# Tuning a minibinder against a bacterial DUF2442 protein

The target was a bacterial DUF2442 domain-containing protein, possibly a single domain of it: MTSLAHSETADARVKSVSIDHERLVVELRDGRAIAAPIVWYPRLSKATPEQRANWEISGAGYGIHWPDVDEDLSTEGLLRGAPAPGWNR

The starting design was an 87-residue minibinder: RRYRLEVDIIREGPDTERSRRIIRFMRDNAPILRELFEEIIRRSSGEGDFEAVERALEELAEEFRKGDAPYRERAGVSFEVEIEVEN

Computed backbone of the complex, before any changes:
């Protein structure tokens, strides 16, 4: 089926990830997008653009892993607004 | 048929900063995993094609097991999902 089908009300699996100099943006399969300040994630903040671009989906779609900087984020954590452990606000 | 679902995070490797990060990450995901399993069970609870339910549960568990492999290799951490059929 190529049109919008009935789905569960939410689908928090990752569709895409993008990072610019200020923000991490994660698009979910259900159409939501989450933006968070990149400084919340020091391993990503210190990374080169190439390292930031080298991400992969994990946790059956509910996680994102960056091998070059050994970082893992969950879509549930992003939705809850959780920065990386050890980040000071 | 009734199903009992248990989802646990198992650390067989050393307690390191890496393993603690991954456990926190997996704790974020555990409720989603539990809800996905329970939704499969709920969908069939009226009367069931129990074989279809059990196949779907096994497929989801295998999907997460594959998704966990890097965490097990990197930090000795994994989900353990047990599904028991109760009479």
């Amino acid at each position: 089926m190529t049109s919008l089908a009935h789905s569960e009300t939410a689908d928090a699996r990752v569709k895409s990830v993008s990072i610019d100099h200020e923000r991490l943006v994660v698009e979910l399969r259900d159409g939501r997008a989450i933006a968070a300040p990149i400084v919340w994630y020091p391993r990503l903040s210190k990374a080169t653009p190439e390292q930031r671009a080298n991400w992969e989906i994990s946790g059956a779609g509910y996680g994102i892993h960056w091998p070059d900087v050994d970082e893992d984020l969950s879509t549930e954590g992003l939705l809850r607004g959780a920065p990386a452990p050890g980040w000071n606000r | 048929r009734r199903y009992r679902l248990e989802v646990d995070i198992i650390r067989e490797g050393p307690d390191t900063e890496r393993s603690r990060r991954i456990i926190r990450f997996m704790r974020d995901n555990a409720p989603i995993l539990r809800e996905l399993f329970e939704e499969i069970i709920r969908r069939s609870s009226g009367e069931g094609d129990f074989e279809a339910v059990e196949r779907a549960l096994e497929e989801l568990a295998e999907e997460f097991r594959k998704g966990d492999a890097p965490y097990r290799e990197r930090a000795g951490v994994s989900f353990e999902v047990e599904i028991e059929v109760e009479n």

The site centered on the target's strand residues Gly63, Asp72, Leu73 and Ser74 and the neighboring loop carrying Gly59, Ala60 and Tyr62. Around them lay charged side chains, including Arg43, Asp70, Glu76 and Arg80. The binder's first helix supplied most of the contacts, with Phe25 against the strands, Ile32 and Leu36 against the loop, and several salt bridges. Its second helix added Phe64, Tyr71 and Arg74.

Nothing here was measured: every structure and outcome is a computational prediction. Each mutant was built on, and compared with, the best design so far, called the incumbent.

## 1. N29Q

The N29Q replacement left computed binding about where it was. In the binder's first helix, Asn29 had only grazed the target's Tyr62 and Ser74. Glutamine offers the same amide on a longer arm, but here it merely brushed Gly59, Tyr62 and Gly63. Although binder Arg74 gained a hydrogen bond to target His65, the starting design remained the incumbent.

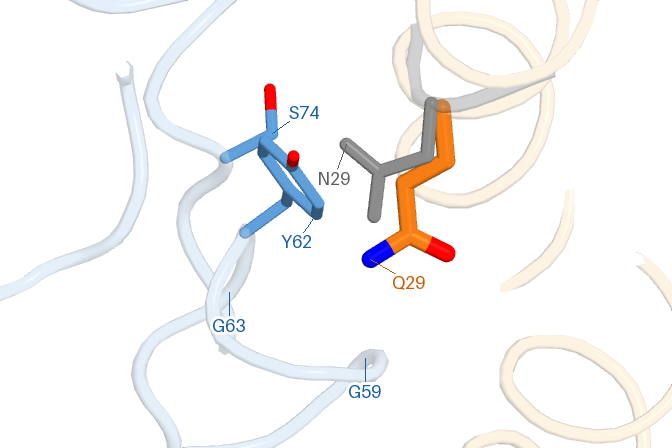
N29Q, with the old side chain in gray, the new one in orange, and the target's Gly59, Tyr62, Gly63 and Ser74 in blue. Dashes in these pictures mark polar contacts in a single prediction; some don't hold up in repeat predictions, and the text doesn't count them.

## 2. I22L

With I22L, the modelled interaction was essentially unchanged. Moving the side chain's branch outward turned a glancing contact with target Asp72 into real packing, and binder Asn29 settled against target Ser74. A hydrocarbon cannot pair with aspartate's charge, which may be why the closer fit earned so little. Ile22 stayed.

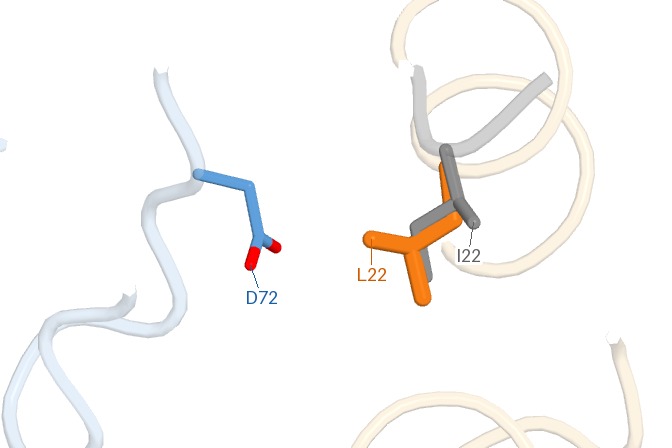
I22L beside the target's Asp72.

## 3. E39I

E39I was disfavored by the calculation. Binder Glu39 had sat near the target's Glu8, so removing its charge might have relieved a repulsion. Yet the mutant could not be placed reliably on the target, leaving no contacts to explain the setback, and it was dropped.

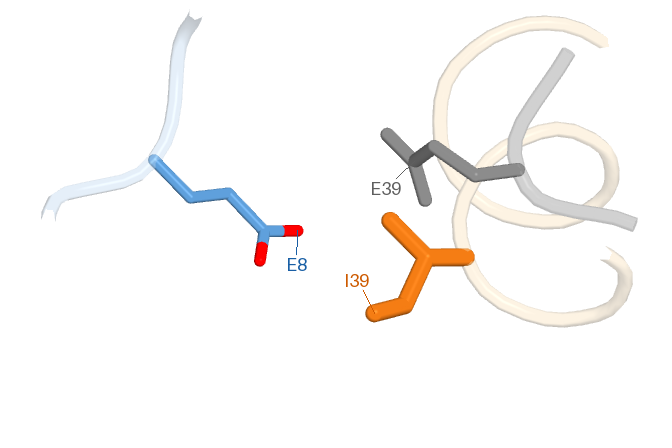
E39I with the target's Glu8.

## 4. E17R

Computed binding went down sharply with E17R. Glu17, in the first helix, had formed a salt bridge with the target's Arg43, and after the charge reversal no dependable binding arrangement emerged. The likely cause was an attraction exchanged for a repulsion, in a spot where binder Arg21 already crowded the same target arginine. The incumbent stood.

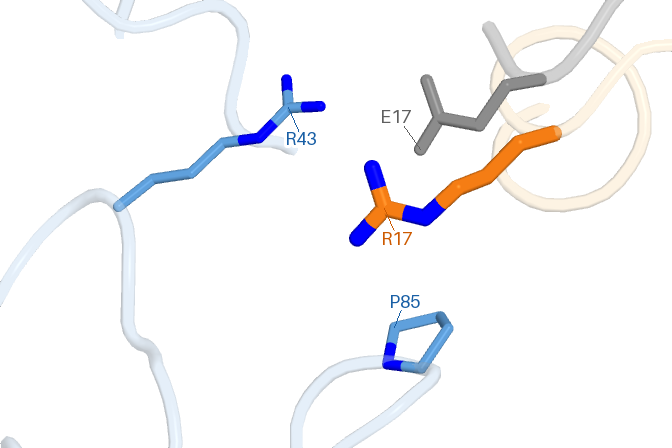
E17R with the target's Arg43 and Pro85.

## 5. E17D/P31V/V81I

The combination E17D/P31V/V81I was strongly favored by the calculation and became the incumbent. Asp17 kept the salt bridge to target Arg43 on a shorter side chain. Val31 packed against target Glu76, whereas proline had made no lasting contact. Position 81, in a binder strand, stayed out of the interface.

Elsewhere, binder Asp28 packed against target Ser74 and binder Asn29 hydrogen-bonded to the backbone of target Gly59, though binder Glu35 came near the like-charged target Glu76. Proline lacks the backbone NH that a helix needs, so removing it may have steadied the first helix. The replacements arrived together, however, and none can claim the gain alone.

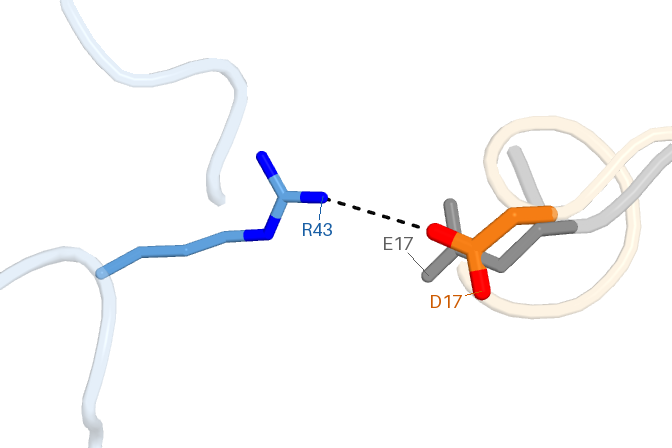
E17D beside the target's Arg43.

## 6. N29Q

On the new background, N29Q made the modelled interaction stronger. Asn29 had hydrogen-bonded to the backbone of target Gly59. Gln29 kept that bond, added another to Ser74 and packed against Tyr62. The same replacement had been neutral in the starting design, so the intervening changes had perhaps positioned the helix where a longer amide could be useful. It was carried forward.

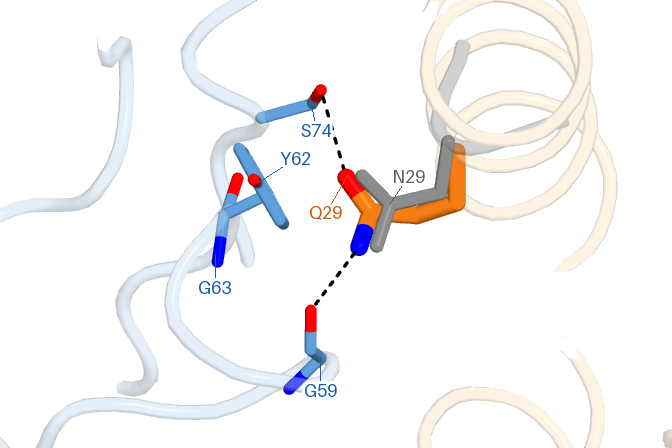
N29Q among the target's Gly59, Tyr62, Gly63 and Ser74.

## 7. R18Q/E39L/E63R

R18Q/E39L/E63R was expected to reduce affinity and was not kept. Binder position 18 traded its salt bridge to target Asp70 for a neutral hydrogen bond and packing, while binder Arg74 picked up a bridge to that aspartate. Leu39 only skimmed the target's N-terminal stretch. In the second helix, Glu63 had brushed target Ala60, but Arg63 lay near the like-charged target Arg13. That repulsion could have contributed, although the replacements were not tested separately.

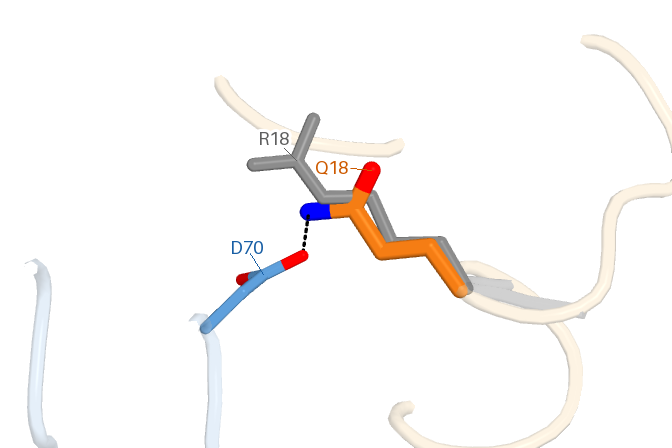
R18Q beside the target's Asp70.

## 8. R24V

The modelled interaction became much weaker with R24V. Binder Arg24 had rested against Pro85, near the target's C-terminus, and the mutant yielded no trustworthy placement. Arginine's long stem can serve as a packing surface. Valine is short and less comfortable in a helix, so lost reach or a less stable helix may have been responsible. Arg24 was retained.

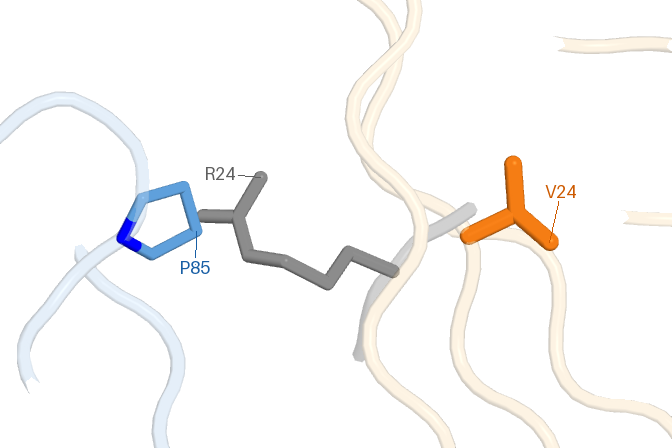
R24V with the target's Pro85.

## 9. L36Y

L36Y was expected to reduce affinity substantially. Like the leucine before it, Tyr36 packed against target Tyr62, and it also hydrogen-bonded to the backbone of target Ala12. But the binder's second helix changed its grip: Phe64 left target Ala60, and Tyr71 lost its hydrogen bond to target Ser58 while gaining contact with Gly59. The bulkier ring probably disturbed the fit around this loop, and the mutant was discarded.

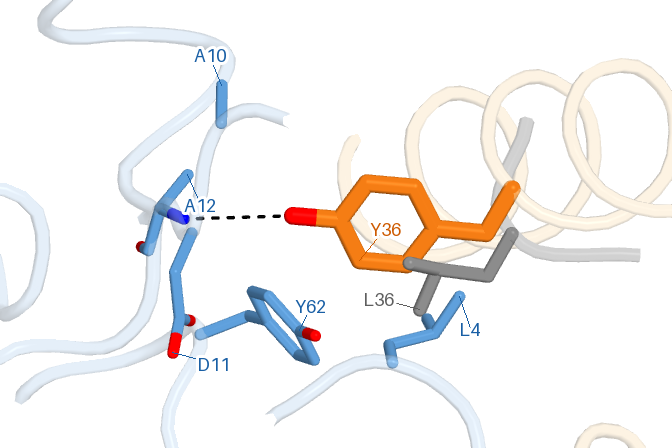
L36Y with nearby target residues, including Ala12 and Tyr62.

## 10. Q29K

Q29K sent computed binding far down. Binder Gln29 had hydrogen-bonded to the target's Gly59 backbone and Ser74 while packing against Tyr62. Lys29 merely leaned on Gly59, and new packing of binder Ile22 and Tyr71 against target Asp72 did not compensate. An amide can both donate and accept hydrogen bonds, whereas lysine only donates and carries a charge that is costly to bury. That may explain the poor match, and Gln29 stayed.

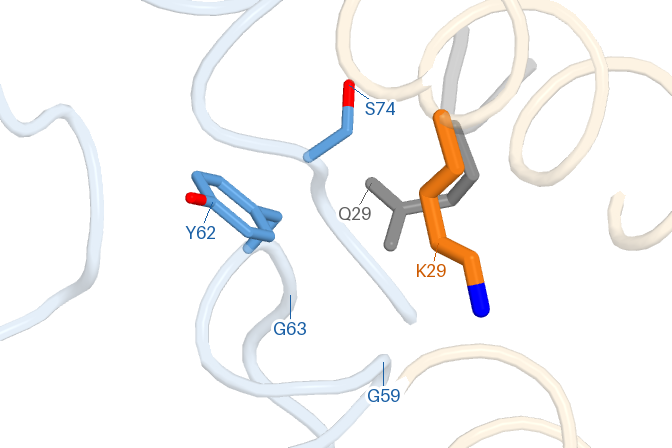
Q29K among the target's Gly59, Tyr62, Gly63 and Ser74.

## 11. E39T

The calculation was largely indifferent to E39T. Binder Glu39 had no persistent partner in the incumbent, whereas Thr39 packed against target Ala5. Binder Leu36 also reached Ala5, and Ile40 met both Leu4 and Ala5. Contacts this close to a chain end may be too loose to contribute much. The incumbent was unchanged.

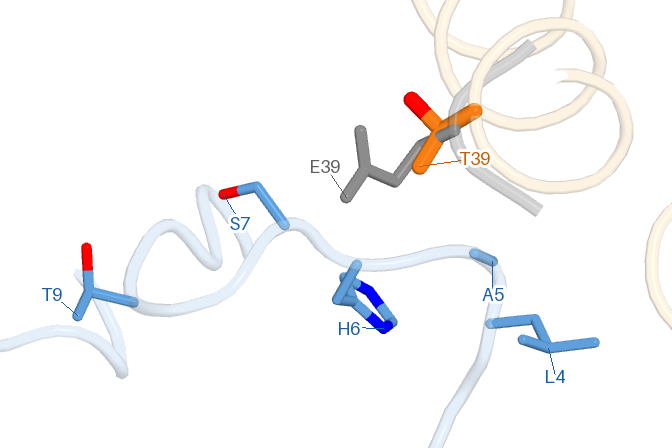
E39T near the target's Leu4, Ala5, His6, Ser7 and Thr9.

## 12. D68L

D68L was expected to enhance affinity, and it became the incumbent. Asp68, in the binder's second helix, had made no sustained contact, but Leu68 packed against target Gly59. Glycine leaves its backbone exposed, and a nonpolar neighbor could plausibly cover it more easily than a water-loving carboxylate.

Next door, binder Gly67 formed a backbone-to-backbone hydrogen bond with Gly59, while binder Gln29 switched its backbone partner from Gly59 to Tyr62. Target Asp72 gained packing from binder Ile22 but lost its salt bridge with binder Arg74.

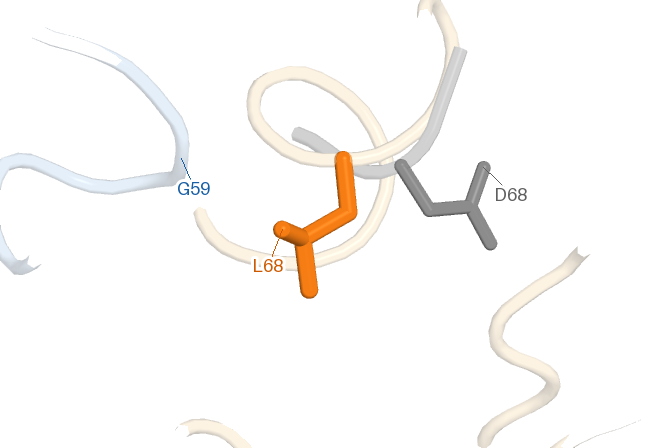
D68L beside the target's Gly59.

## 13. L60M

Computed binding held roughly level with L60M. Leu60, in the second helix, had packed against the target's Met1, and the more flexible methionine found no regular partner. Binder Arg74 also lost a salt bridge to target Glu56. Neither contact appeared essential, but with nothing gained, leucine stayed.

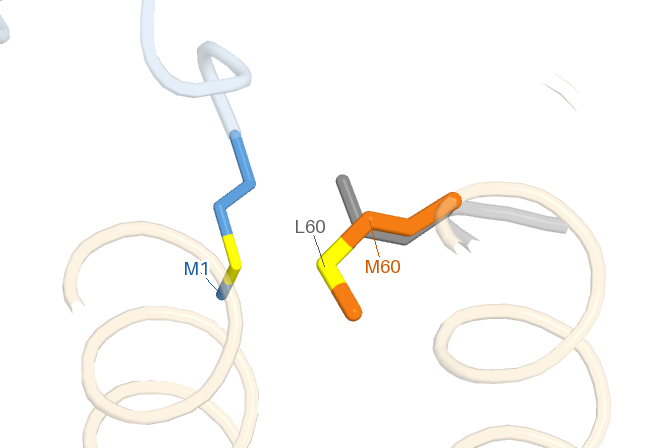
L60M with the target's Met1.

## 14. R18Y

R18Y was neither clearly favored nor disfavored. The binder gave up Arg18's salt bridge to target Asp70, but Tyr18 packed against Asp70 and Asp72 and hydrogen-bonded to the latter. Binder Arg21 moved from target Asp70 to Glu71, binder Tyr71 packed against target Ser58, and binder Val31 left target Glu76. Gains and losses seemed to cancel, so the replacement was not adopted.

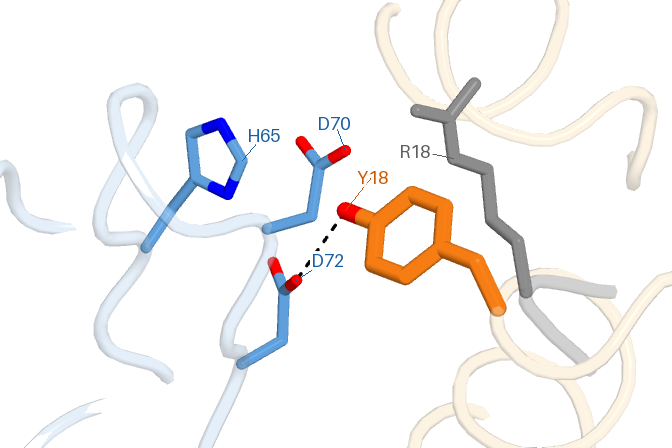
R18Y with the target's His65, Asp70 and Asp72.

## 15. L60E

L60E made little difference to the modelled interaction. As with methionine, the packing against target Met1 disappeared, along with the bridge between binder Arg74 and target Glu56. Tolerance of even a charged side chain suggested that position 60 was peripheral. The incumbent kept its place.

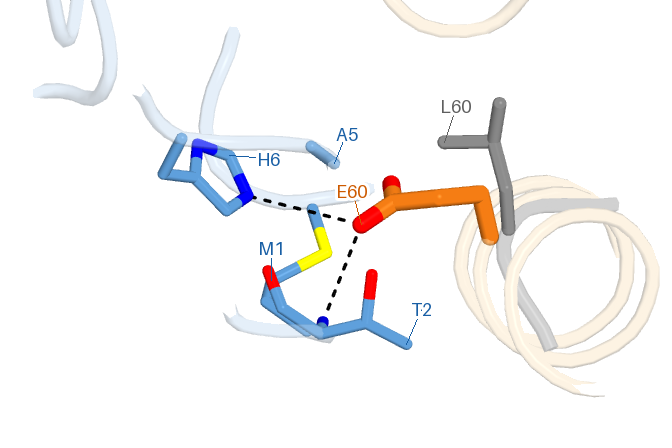
L60E near the target's Met1, Thr2, Ala5 and His6.

## 16. D17I/F25L/E39K

The calculation heavily disfavored D17I/F25L/E39K. Ile17 could not maintain the salt bridge to target Arg43. Phe25 had spread across the target's Gly63, Asp72, Leu73 and Ser74, but the smaller Leu25 held only Asp72 and Leu73. Position 39 went from grazing target Thr9 to grazing Leu4, Ala5 and Ala10.

Binder Arg21 and Arg74 formed bridges to target Asp72, with Arg74 leaving Glu56. The lost charge pair and reduced central packing were both plausible causes, though their shares could not be separated. None of the replacements was kept.

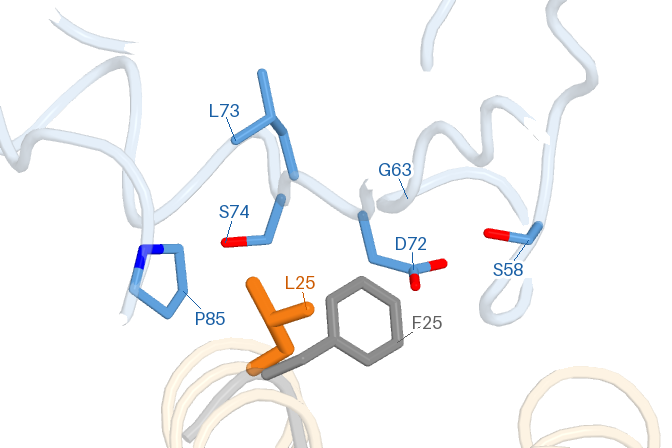
F25L with nearby target residues, including Gly63, Asp72, Leu73 and Ser74.

## 17. Q29N

Reverting with Q29N left expected affinity about the same. Binder Gln29 had packed against target Tyr62 and hydrogen-bonded to its backbone, while Asn29 only brushed Tyr62 and Ser74. The bridge from binder Arg74 to target Glu56 also vanished. The contacts did not explain why this cost so little, but glutamine's advantage evidently depended on its background. Gln29 remained.

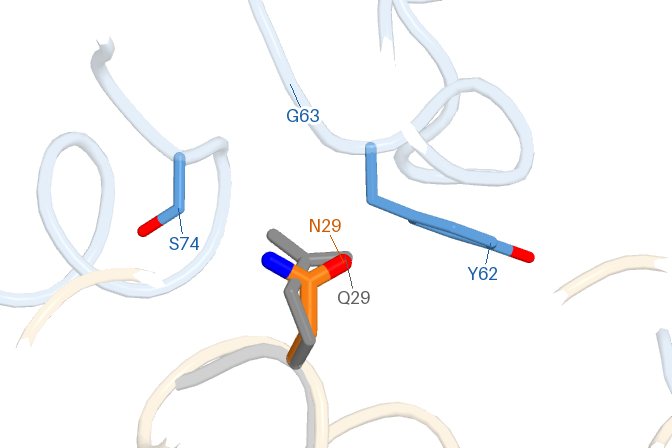
Q29N with the target's Tyr62, Gly63 and Ser74.

## What the predictions favor

The best design was mutant 12, carrying E17D/N29Q/P31V/D68L/V81I. Its interface was modelled with confidence, and its computed binding was far stronger than that of the start.

Its sequence was: RRYRLEVDIIREGPDTDRSRRIIRFMRDQAVILRELFEEIIRRSSGEGDFEAVERALEELAEEFRKGLAPYRERAGVSFEIEIEVEN

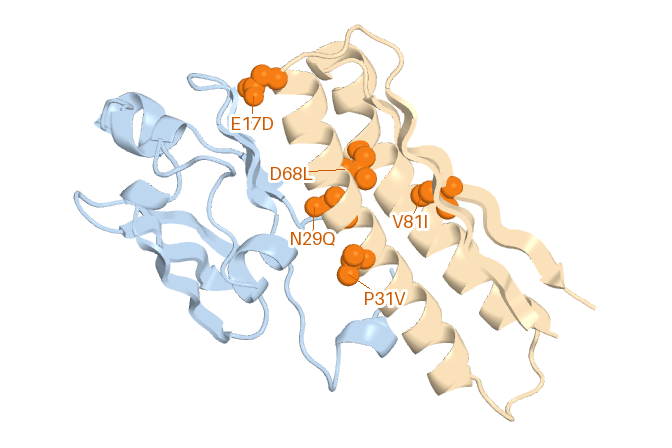
The final complex, with the target in pale blue, the binder in pale orange, and side chains that differ from the start as orange spheres.

Along the binder's first helix, the predictions favored an acid at position 17 facing target Arg43, a long arginine at 24 against Pro85, and a neutral amide at 29 beside Tyr62. Phe25 covered the target's strands, and Asp28 linked its Ser74 and Arg80, although neither was tested alone. Val31 in place of proline belonged to the most strongly favored combination.

Around the target's Gly59–Tyr62 loop, the calculation preferred well-fitted nonpolar side chains: leucine over tyrosine at binder position 36 and over aspartate at 68, alongside the unchanged Ile32 and Phe64. Binder positions 18, 22 and 60 allowed some variation, while 39 accepted threonine in one background but not isoleucine in another.

The changes the predictions argued against most were a positive charge at binder position 17 or 29, a short branched side chain at 24, and a bulky ring at 36. Extra contacts with the target's N-terminus brought no computed benefit by themselves.